Substitutions in a nanobody directed at a GSKIP domain-containing protein

The site on this target, a GSKIP domain-containing protein from Araneoidea spiders, posed a problem of mixed chemistry. Acidic side chains, which are costly to withdraw from water without polar partners, lay among aliphatic and aromatic groups that favour burial. A binder had to accommodate both across a helix and its neighbouring loops.

Target sequence: MEMDLPVGKRENELWIDWKEEAVFVIRDVGFAVKDIAISTKIPQTQTEIYLNVETKEGQKLCVELSSYGFKVVSDCFDKVNEFYEDQTYYETFYALMDKYSSQFRECFAAALEKKLSQLTS

Starting nanobody (VHH) sequence: QVQLQESGGGLVQPGGSLRLSCAASGFTNSVLNESWVRQAPGEGREWVSRISLITNGKYYADSVKGRFTIARDNVKNTLYLLMDSLKSDDTAVYYCARYTFDPETGDPDTYWGQGTQVTVSS

Here is the predicted structure of the unmutated complex.
């Protein structure tokens, strides 16, 4: 049975717009990294999109975002290394960055503390 | 034994507010997003709102932007739709839907609740 969904959408494999998801990640975490942007050299597909991330420590990462979660695919921008040492799919960008950047963890913790103190004051 | 159960519907006057809930149980696969979809009498289903569980991104149909808010309580595994400034056009059965991903097969699947009636009339 066909469902009447928003214009241009149907009830199947087009429920995820990976560019929209990537834009939300960039907006959400940009304060805690040196740089983050969608890779323009690795084509997005219907199943994944790639982000170039530079940590505050200066480490460069290329990160795959897909239904499996977040995965580091190389230690440089715009490259997929099938034999990269970390094959883990992380459930959130925060879980990935908790492993790769202590300064990210500190920035995120500080931002959360600030928001909580504003709610109580 | 997967279940989605909506609640919180009812009769409300124009300009009023309601909060819908959708309690989920029995799911073991990864949940990618959750949606509210509505169906008015004699019409097809209309997508209302979606929240991504991957990124926490929130999306709304143009007809409800600024009036409806989607939210999720991860501890209670419950999806909400906060409806404000209700109009007669919002009268419909509201369904929650859960979009999942089987990591072994790569196949997506969609689960639907039974619906809750919202009636906006004076």
């Amino acid at each position: 049975m066909e469902m009447d969904l928003p214009v241009g959408k149907r009830e199947n494999e087009l429920w995820i717009d990976w560019k929209e998801e990537a834009v939300f990640v960039i907006r959400d975490v940009g304060f805690a990294v040196k740089d983050i942007a969608i890779s323009t050299k690795i084509p997005q597909t219907q199943t994944e999109i790639y982000l170039n991330v530079e940590t505050k420590e200066g480490q460069k990462l290329c990160v795959e975002l897909s239904s499996y979660g977040f995965k580091v695919v190389s230690d440089c921008f715009d490259k997929v290394n099938e034999f990269y040492e970390d094959q883990t799919y992380y459930e959130t960008f925060y879980a990935l960055m908790d492993k790769y950047s202590s300064q990210f963890r500190e920035c995120f913790a500080a931002a959360l503390e600030k928001k909580l103190s504003q709610l109580t004051s | 034994q997967v279940q989605l159960q909506e609640s919180g519907g009812g009769l409300v006057q124009p300009g009023g507010s309601l909060r819908l809930s959708c309690a989920a149980s029995g799911f073991t696969n990864s949940v990618l997003n959750e949606s509210w979809v509505r169906q008015a009498p004699g019409e097809g289903r209309e997508w209302v709102s979606r929240i991504s569980l991957i990124t926490n991104g929130k999306y709304y149909a143009d007809s409800v932007k600024g009036r409806f808010t989607i939210a999720r309580d991860n501890v209670k595994n419950t999806l909400y739709l906060l409806m404000d400034s209700l109009k007669s056009d919002d009268t419909a059965v509201y369904y929650c839907a859960r979009y999942t991903f089987d990591p072994e097969t790569g196949d997506p699947d969609t689960y639907w609740g039974q619906g809750t009636q919202v009636t906006v009339s004076s």

Residues were numbered sequentially along each chain, without an antibody numbering scheme. All structures were computed, and each effect on binding was judged from a prediction of the interface, with nothing measured.

In the starting design, the binder's CDR2 faced the helical part of the site. Its Arg50 formed salt bridges with target Glu20 and Glu21, its Ser52, Thr55 and Tyr59 hydrogen-bonded to Glu21, and its Ile54 lay against target Trp18. Binder Leu32 in CDR1, with Tyr99 and Phe101 in CDR3, covered the target loop residues Trp15, Ile16, Ser67 and Tyr68. Each trial made substitutions in the best binder so far, termed the template, and was compared with it.

Trial 1. Once S30R was made, the binder was predicted to grip the target more tightly than the starting template did. Ser30 in CDR1 had no lasting contact, whereas arginine hydrogen-bonded to the backbone of target Ser67 and Glu91, and the pose shifted. The long, positively charged side chain probably bridged a gap that serine could not. S30R was carried forward.

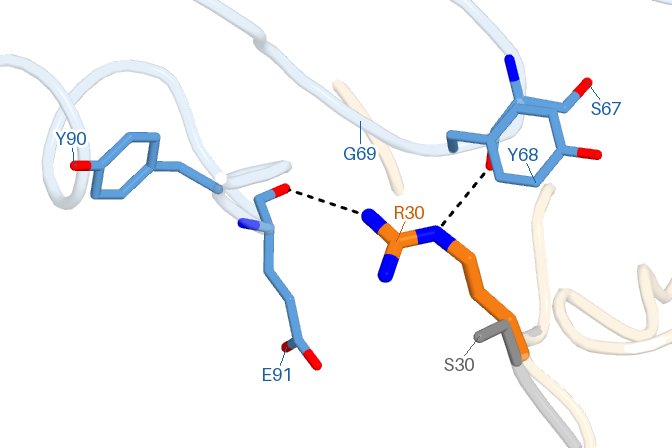
S30R beside target Ser67, Tyr68 and Glu91, with the old side chain in gray, the new one in orange and target residues in blue. The close-ups each come from a single predicted structure, whose polar contacts are dashed; some don't hold up in repeat predictions, and the text doesn't count them.

Trial 2. The computed outcome of T55F against the template was strongly negative for binding. Thr55 in CDR2 had hydrogen-bonded to target Glu21 and rested against Glu21 and Val25, but the variant could not be placed reliably. Phenylalanine lacks the hydroxyl and may have been too large to fit against the helix. The template was kept.

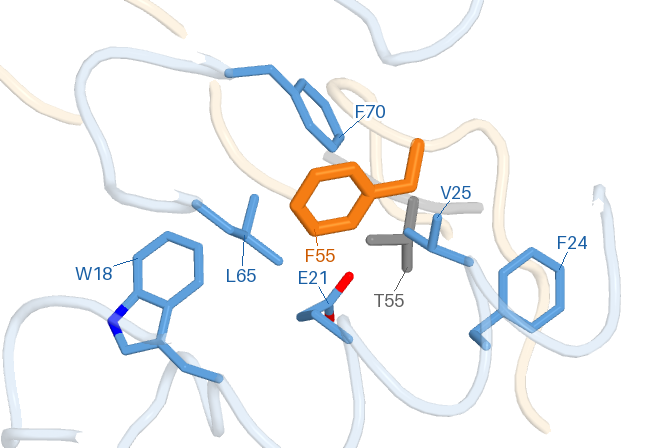
T55F with target Trp18, Glu21, Phe24 and Val25.

Trial 3. According to the model, binding after P103Q moved neither up nor down appreciably. Both proline and glutamine at this CDR3 position only grazed target Tyr68, suggesting a peripheral site where the side chain mattered little. Proline was retained.

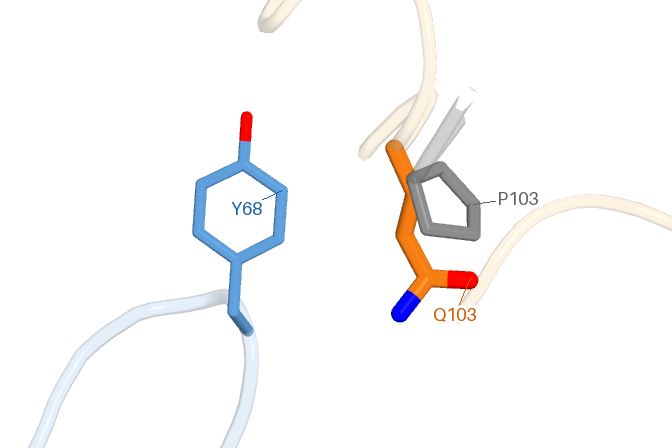
P103Q beside target Tyr68.

Trial 4. In the Y99L variant, interaction with the target was predicted to be essentially unaffected. Tyr99 in CDR3 had lain against target Trp15 and Ile16. Leucine kept only the contact with Trp15, which binder Pro108 now also met, perhaps compensating for the smaller side chain. The template was unchanged.

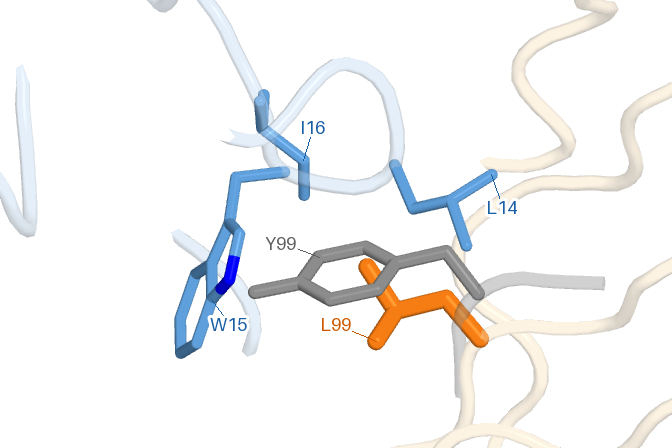
Y99L with target Leu14, Trp15 and Ile16.

Trial 5. With R50D and F101L made together, the binder was expected to hold the target far more loosely than the template did. In the template, Arg50 in CDR2 formed salt bridges with target Glu13 and Glu20 and a hydrogen bond to the Glu13 backbone, while Phe101 in CDR3 covered target Ser67 and Tyr68. The variant had no dependable pose. Repulsion between the new aspartate and the glutamates was a plausible cause, but could not be separated from loss of the aromatic ring. Neither substitution was kept.

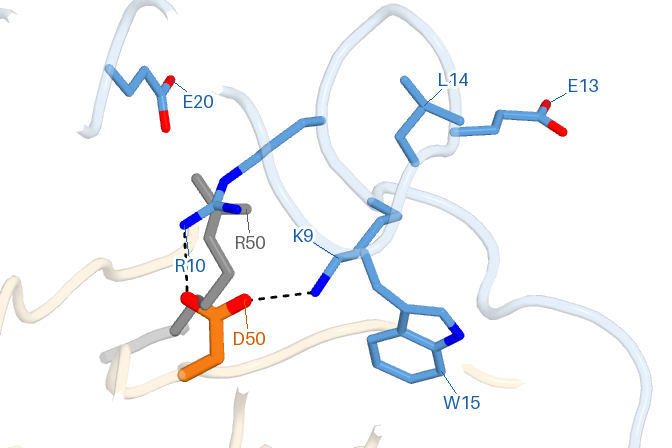
R50D with target Lys9, Arg10, Glu13 and Glu20.

Trial 6. For N56D with F101W, the computed effect on binding was negative. Asn56 in CDR2 had no persistent contact, and aspartate only brushed target Phe24. Tryptophan at binder position 101 met target Ser67 and Tyr68, as phenylalanine had. The contacts did not explain the decline or show which substitution caused it, and both were set aside.

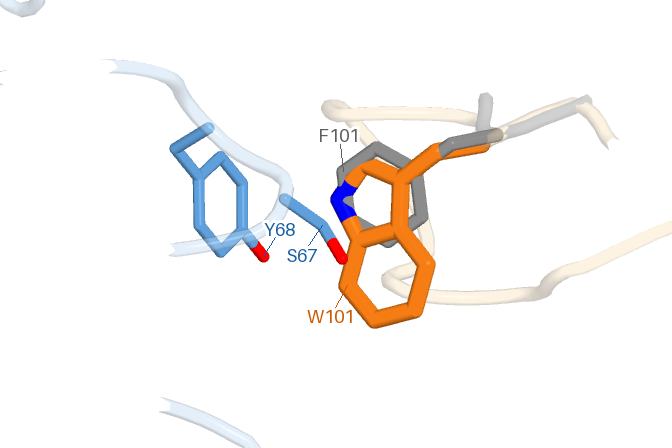
F101W with target Ser67 and Tyr68.

Trial 7. Modelled binding after F101R moved downward relative to the template. Arginine still lay against target Tyr68, but replaced the ring's packing against target Ser67 with a hydrogen bond to its backbone. That bond apparently did not repay the loss of a compact nonpolar ring or the cost of partly burying a charge. The binder kept Phe101.

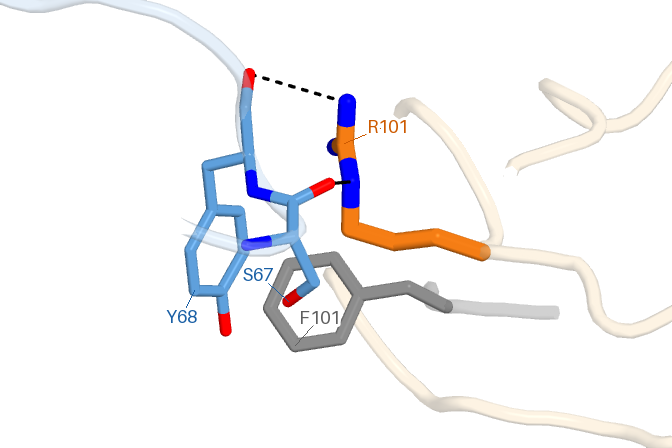
F101R with target Ser67 and Tyr68.

Trial 8. Under Y99I, the predicted interaction was about as favourable as before. Isoleucine gave up the tyrosine's contacts with target Trp15 and Ile16 and found no stable replacement, while binder framework residue Trp112 gained a contact with target Met3. Together with trial 4, this suggested that binder position 99 did not require an aromatic ring. The template stayed as it was.

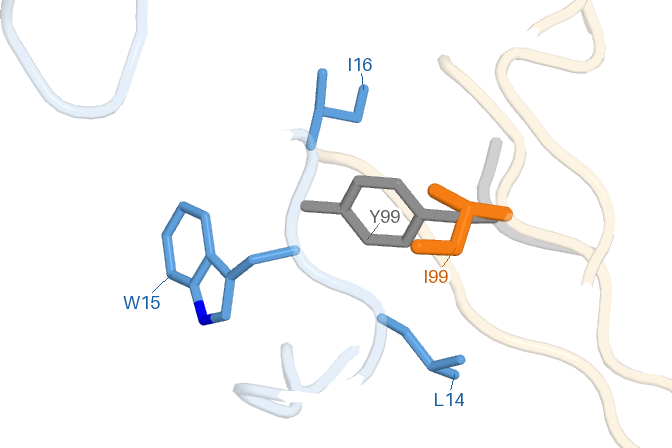
Y99I with target Leu14, Trp15 and Ile16.

Trial 9. Once G57I was introduced, the predicted grip was much looser than the template's. Gly57 in CDR2 had made only glancing contact with target Phe24, and the variant's position on the target was uncertain. A branched side chain may have crowded the helix or prevented a backbone conformation open to glycine. Glycine was retained.

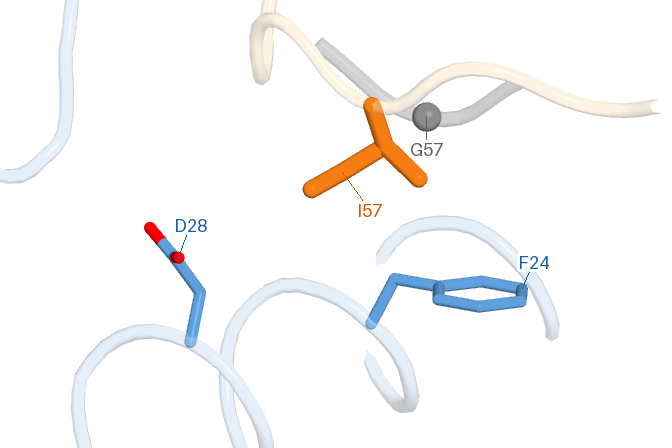
G57I with target Phe24 and Asp28.

Trial 10. Computed against the template, R30T with S52A was negative for binding. The pair removed the binder arginine that bonded to the backbone of target Ser67 and Glu91, and the CDR2 hydroxyl that bonded to target Glu21. No trustworthy pose emerged, and either loss could have been responsible. Neither substitution was adopted.

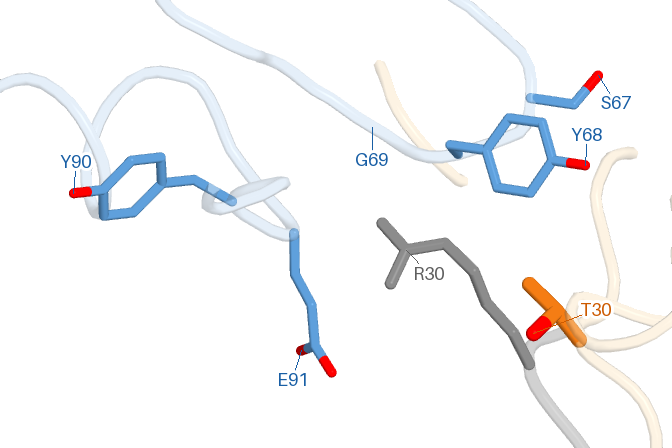
R30T with target Ser67, Tyr68 and Glu91.

Trial 11. In the model, binding after R30F fell steeply. The variant could not be positioned with confidence. A phenyl ring carries no charge and cannot reproduce the arginine's hydrogen bonds to the backbone of target Ser67 and Glu91, so bulk alone appeared insufficient here. The binder kept Arg30.

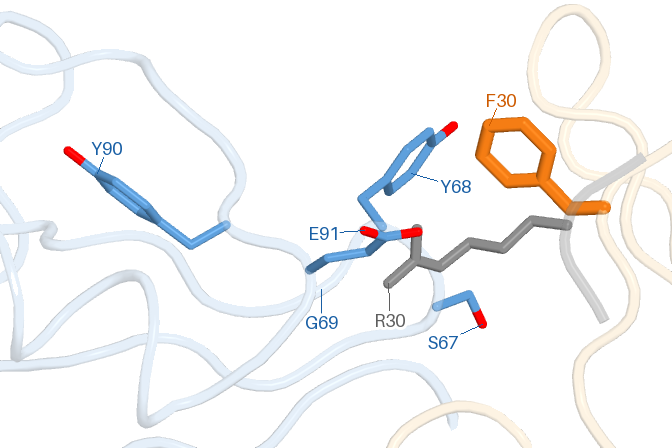
R30F with target Ser67, Tyr90 and Glu91.

Trial 12. In the variant carrying R30K and G106V, interaction was predicted to be little affected. Lysine hydrogen-bonded to the backbone of target Ser67 and Tyr68, where arginine had reached Ser67 and Glu91. Valine in CDR3, like the glycine before it, merely skirted target Tyr68. Another long, cationic donor thus seemed able to serve at binder position 30, although lysine was not tested alone. The template was retained.

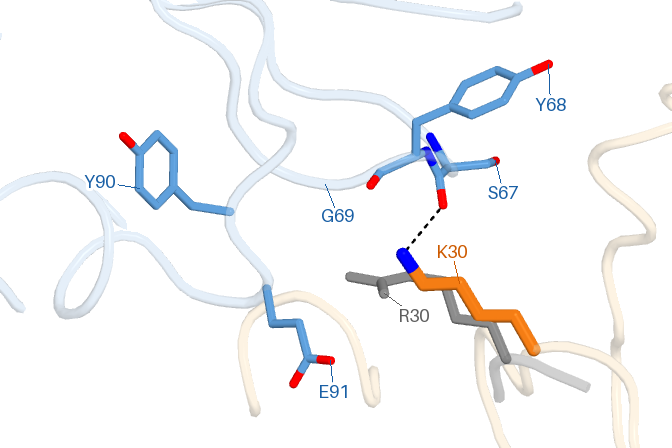
R30K with target Ser67, Tyr68 and Glu91.

Trial 13. Once R30Q was made, the binder was predicted to grip more loosely than the template. Glutamine lost the backbone hydrogen bonds to target Ser67 and Glu91 and scarcely reached Ser67. Although it can donate hydrogen bonds, it is shorter than arginine and neutral, which pointed to a need for reach, charge or both. It was not carried forward.

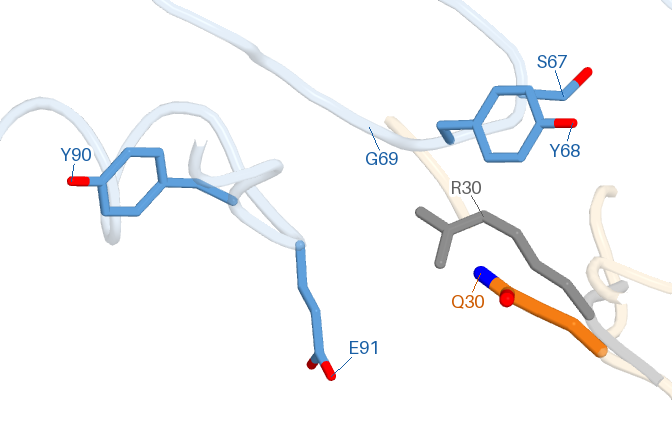
R30Q with target Ser67, Gly69 and Glu91.

Trial 14. The computed outcome of N56G with Y99L was positive for binding. Glycine in CDR2 lightly touched target Phe24, where asparagine had made no steady contact, and binder Leu99 met target Ile16 but lost the tyrosine's contact with Trp15. Because Y99L alone had been neutral on the same template, the gain probably depended on N56G, by itself or in combination. The contacts offered little explanation, though glycine may have let the loop turn more easily. Both substitutions entered the template.

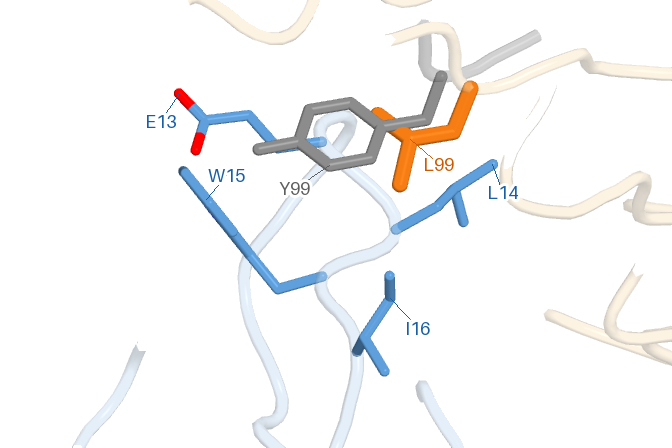
Y99L with target Glu13, Leu14, Trp15 and Ile16.

Trial 15. According to the model, binding after S52K dropped far below that of the new template. Ser52 in CDR2 had hydrogen-bonded to target Glu21, and the lysine variant yielded no reliable arrangement. Although lysine complements glutamate in charge, it probably could not fit where a small hydroxyl already reached its partner. Serine was kept.

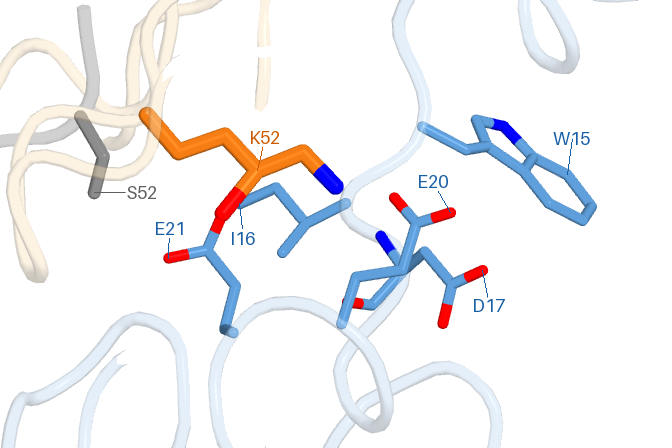
S52K with target Asp17, Glu20 and Glu21.

Trial 16. Under R30M, interaction with the target was predicted to be strongly disfavoured. In this template, binder Arg30 only brushed target Ser67, Tyr68, Gly69 and Glu91, and the methionine variant could not be placed with confidence. Such faint contacts did not account for so large a loss. Since methionine is long but uncharged, attraction between arginine and the acidic target may have contributed. Arginine was retained.

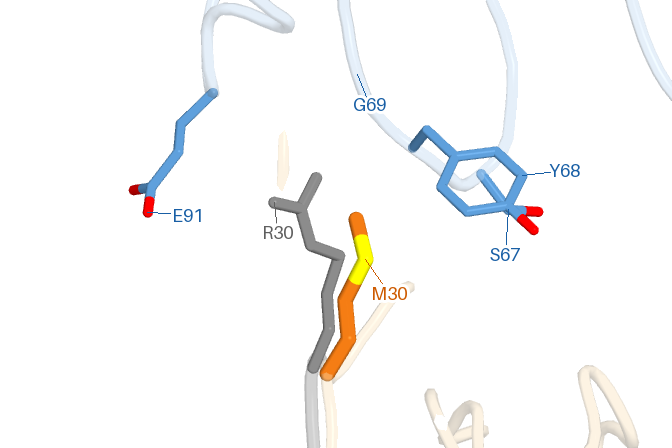
R30M laid onto the earlier design's pose, with target Ser67, Tyr68, Gly69 and Glu91.

Trial 17. With N33L in place, the binder was expected to hold the target more tightly than the template did. Asn33 in CDR1 had hydrogen-bonded to the backbone of target Leu14. Leucine instead packed against that residue, and binder Ser35, Ala97 and Leu99 also gained contacts with it. Enclosing this nonpolar target side chain apparently outweighed the lost hydrogen bond. N33L was carried forward.

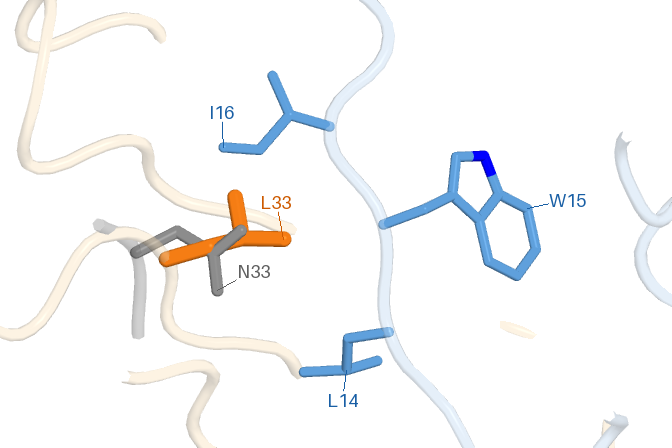
N33L with target Leu14, Trp15 and Ile16.

The best design overall was that of trial 17, which differed from the start by S30R, N33L, N56G and Y99L. Its predicted binding was far better than that of the starting design, and its interface was modelled with confidence.

Final nanobody sequence: QVQLQESGGGLVQPGGSLRLSCAASGFTNRVLLESWVRQAPGEGREWVSRISLITGGKYYADSVKGRFTIARDNVKNTLYLLMDSLKSDDTAVYYCARLTFDPETGDPDTYWGQGTQVTVSS

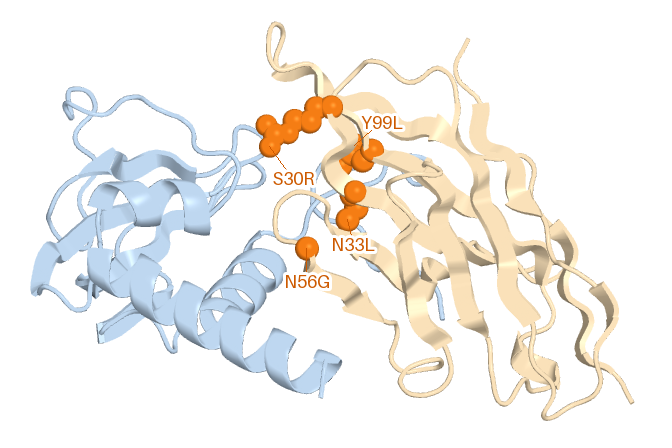
The whole final complex, with the target in pale blue, the binder in pale orange and the side chains that differ from the start as orange spheres.

At the target's helix, the predictions favoured hydroxyl groups around Glu21, supplied by binder Ser52, Thr55 and Tyr59. Along the preceding loop they favoured largely nonpolar cover, with binder Leu33, Ser35, Ala97, Leu99 and Thr110 surrounding target Leu14, and binder Leu32, Ile54 and Leu99 meeting target Ile16. Binder Thr110 and Trp112 added hydrogen bonds to this loop's backbone, although they, like several other contact residues, were never varied. Near target Ser67 and Tyr68, the preferred binder residues were phenylalanine at position 101 and a long, positively charged side chain at 30. Glycines suited binder positions 56 and 57, while 99 and 103 tolerated the replacements tried.

The predictions argued against large side chains at binder positions 52, 55 and 57, uncharged residues at 30, and arginine at 101. They also cautioned against an acidic residue at binder position 50, though less firmly, since that change was tested only in a pair and Arg50 was not among the final contacts.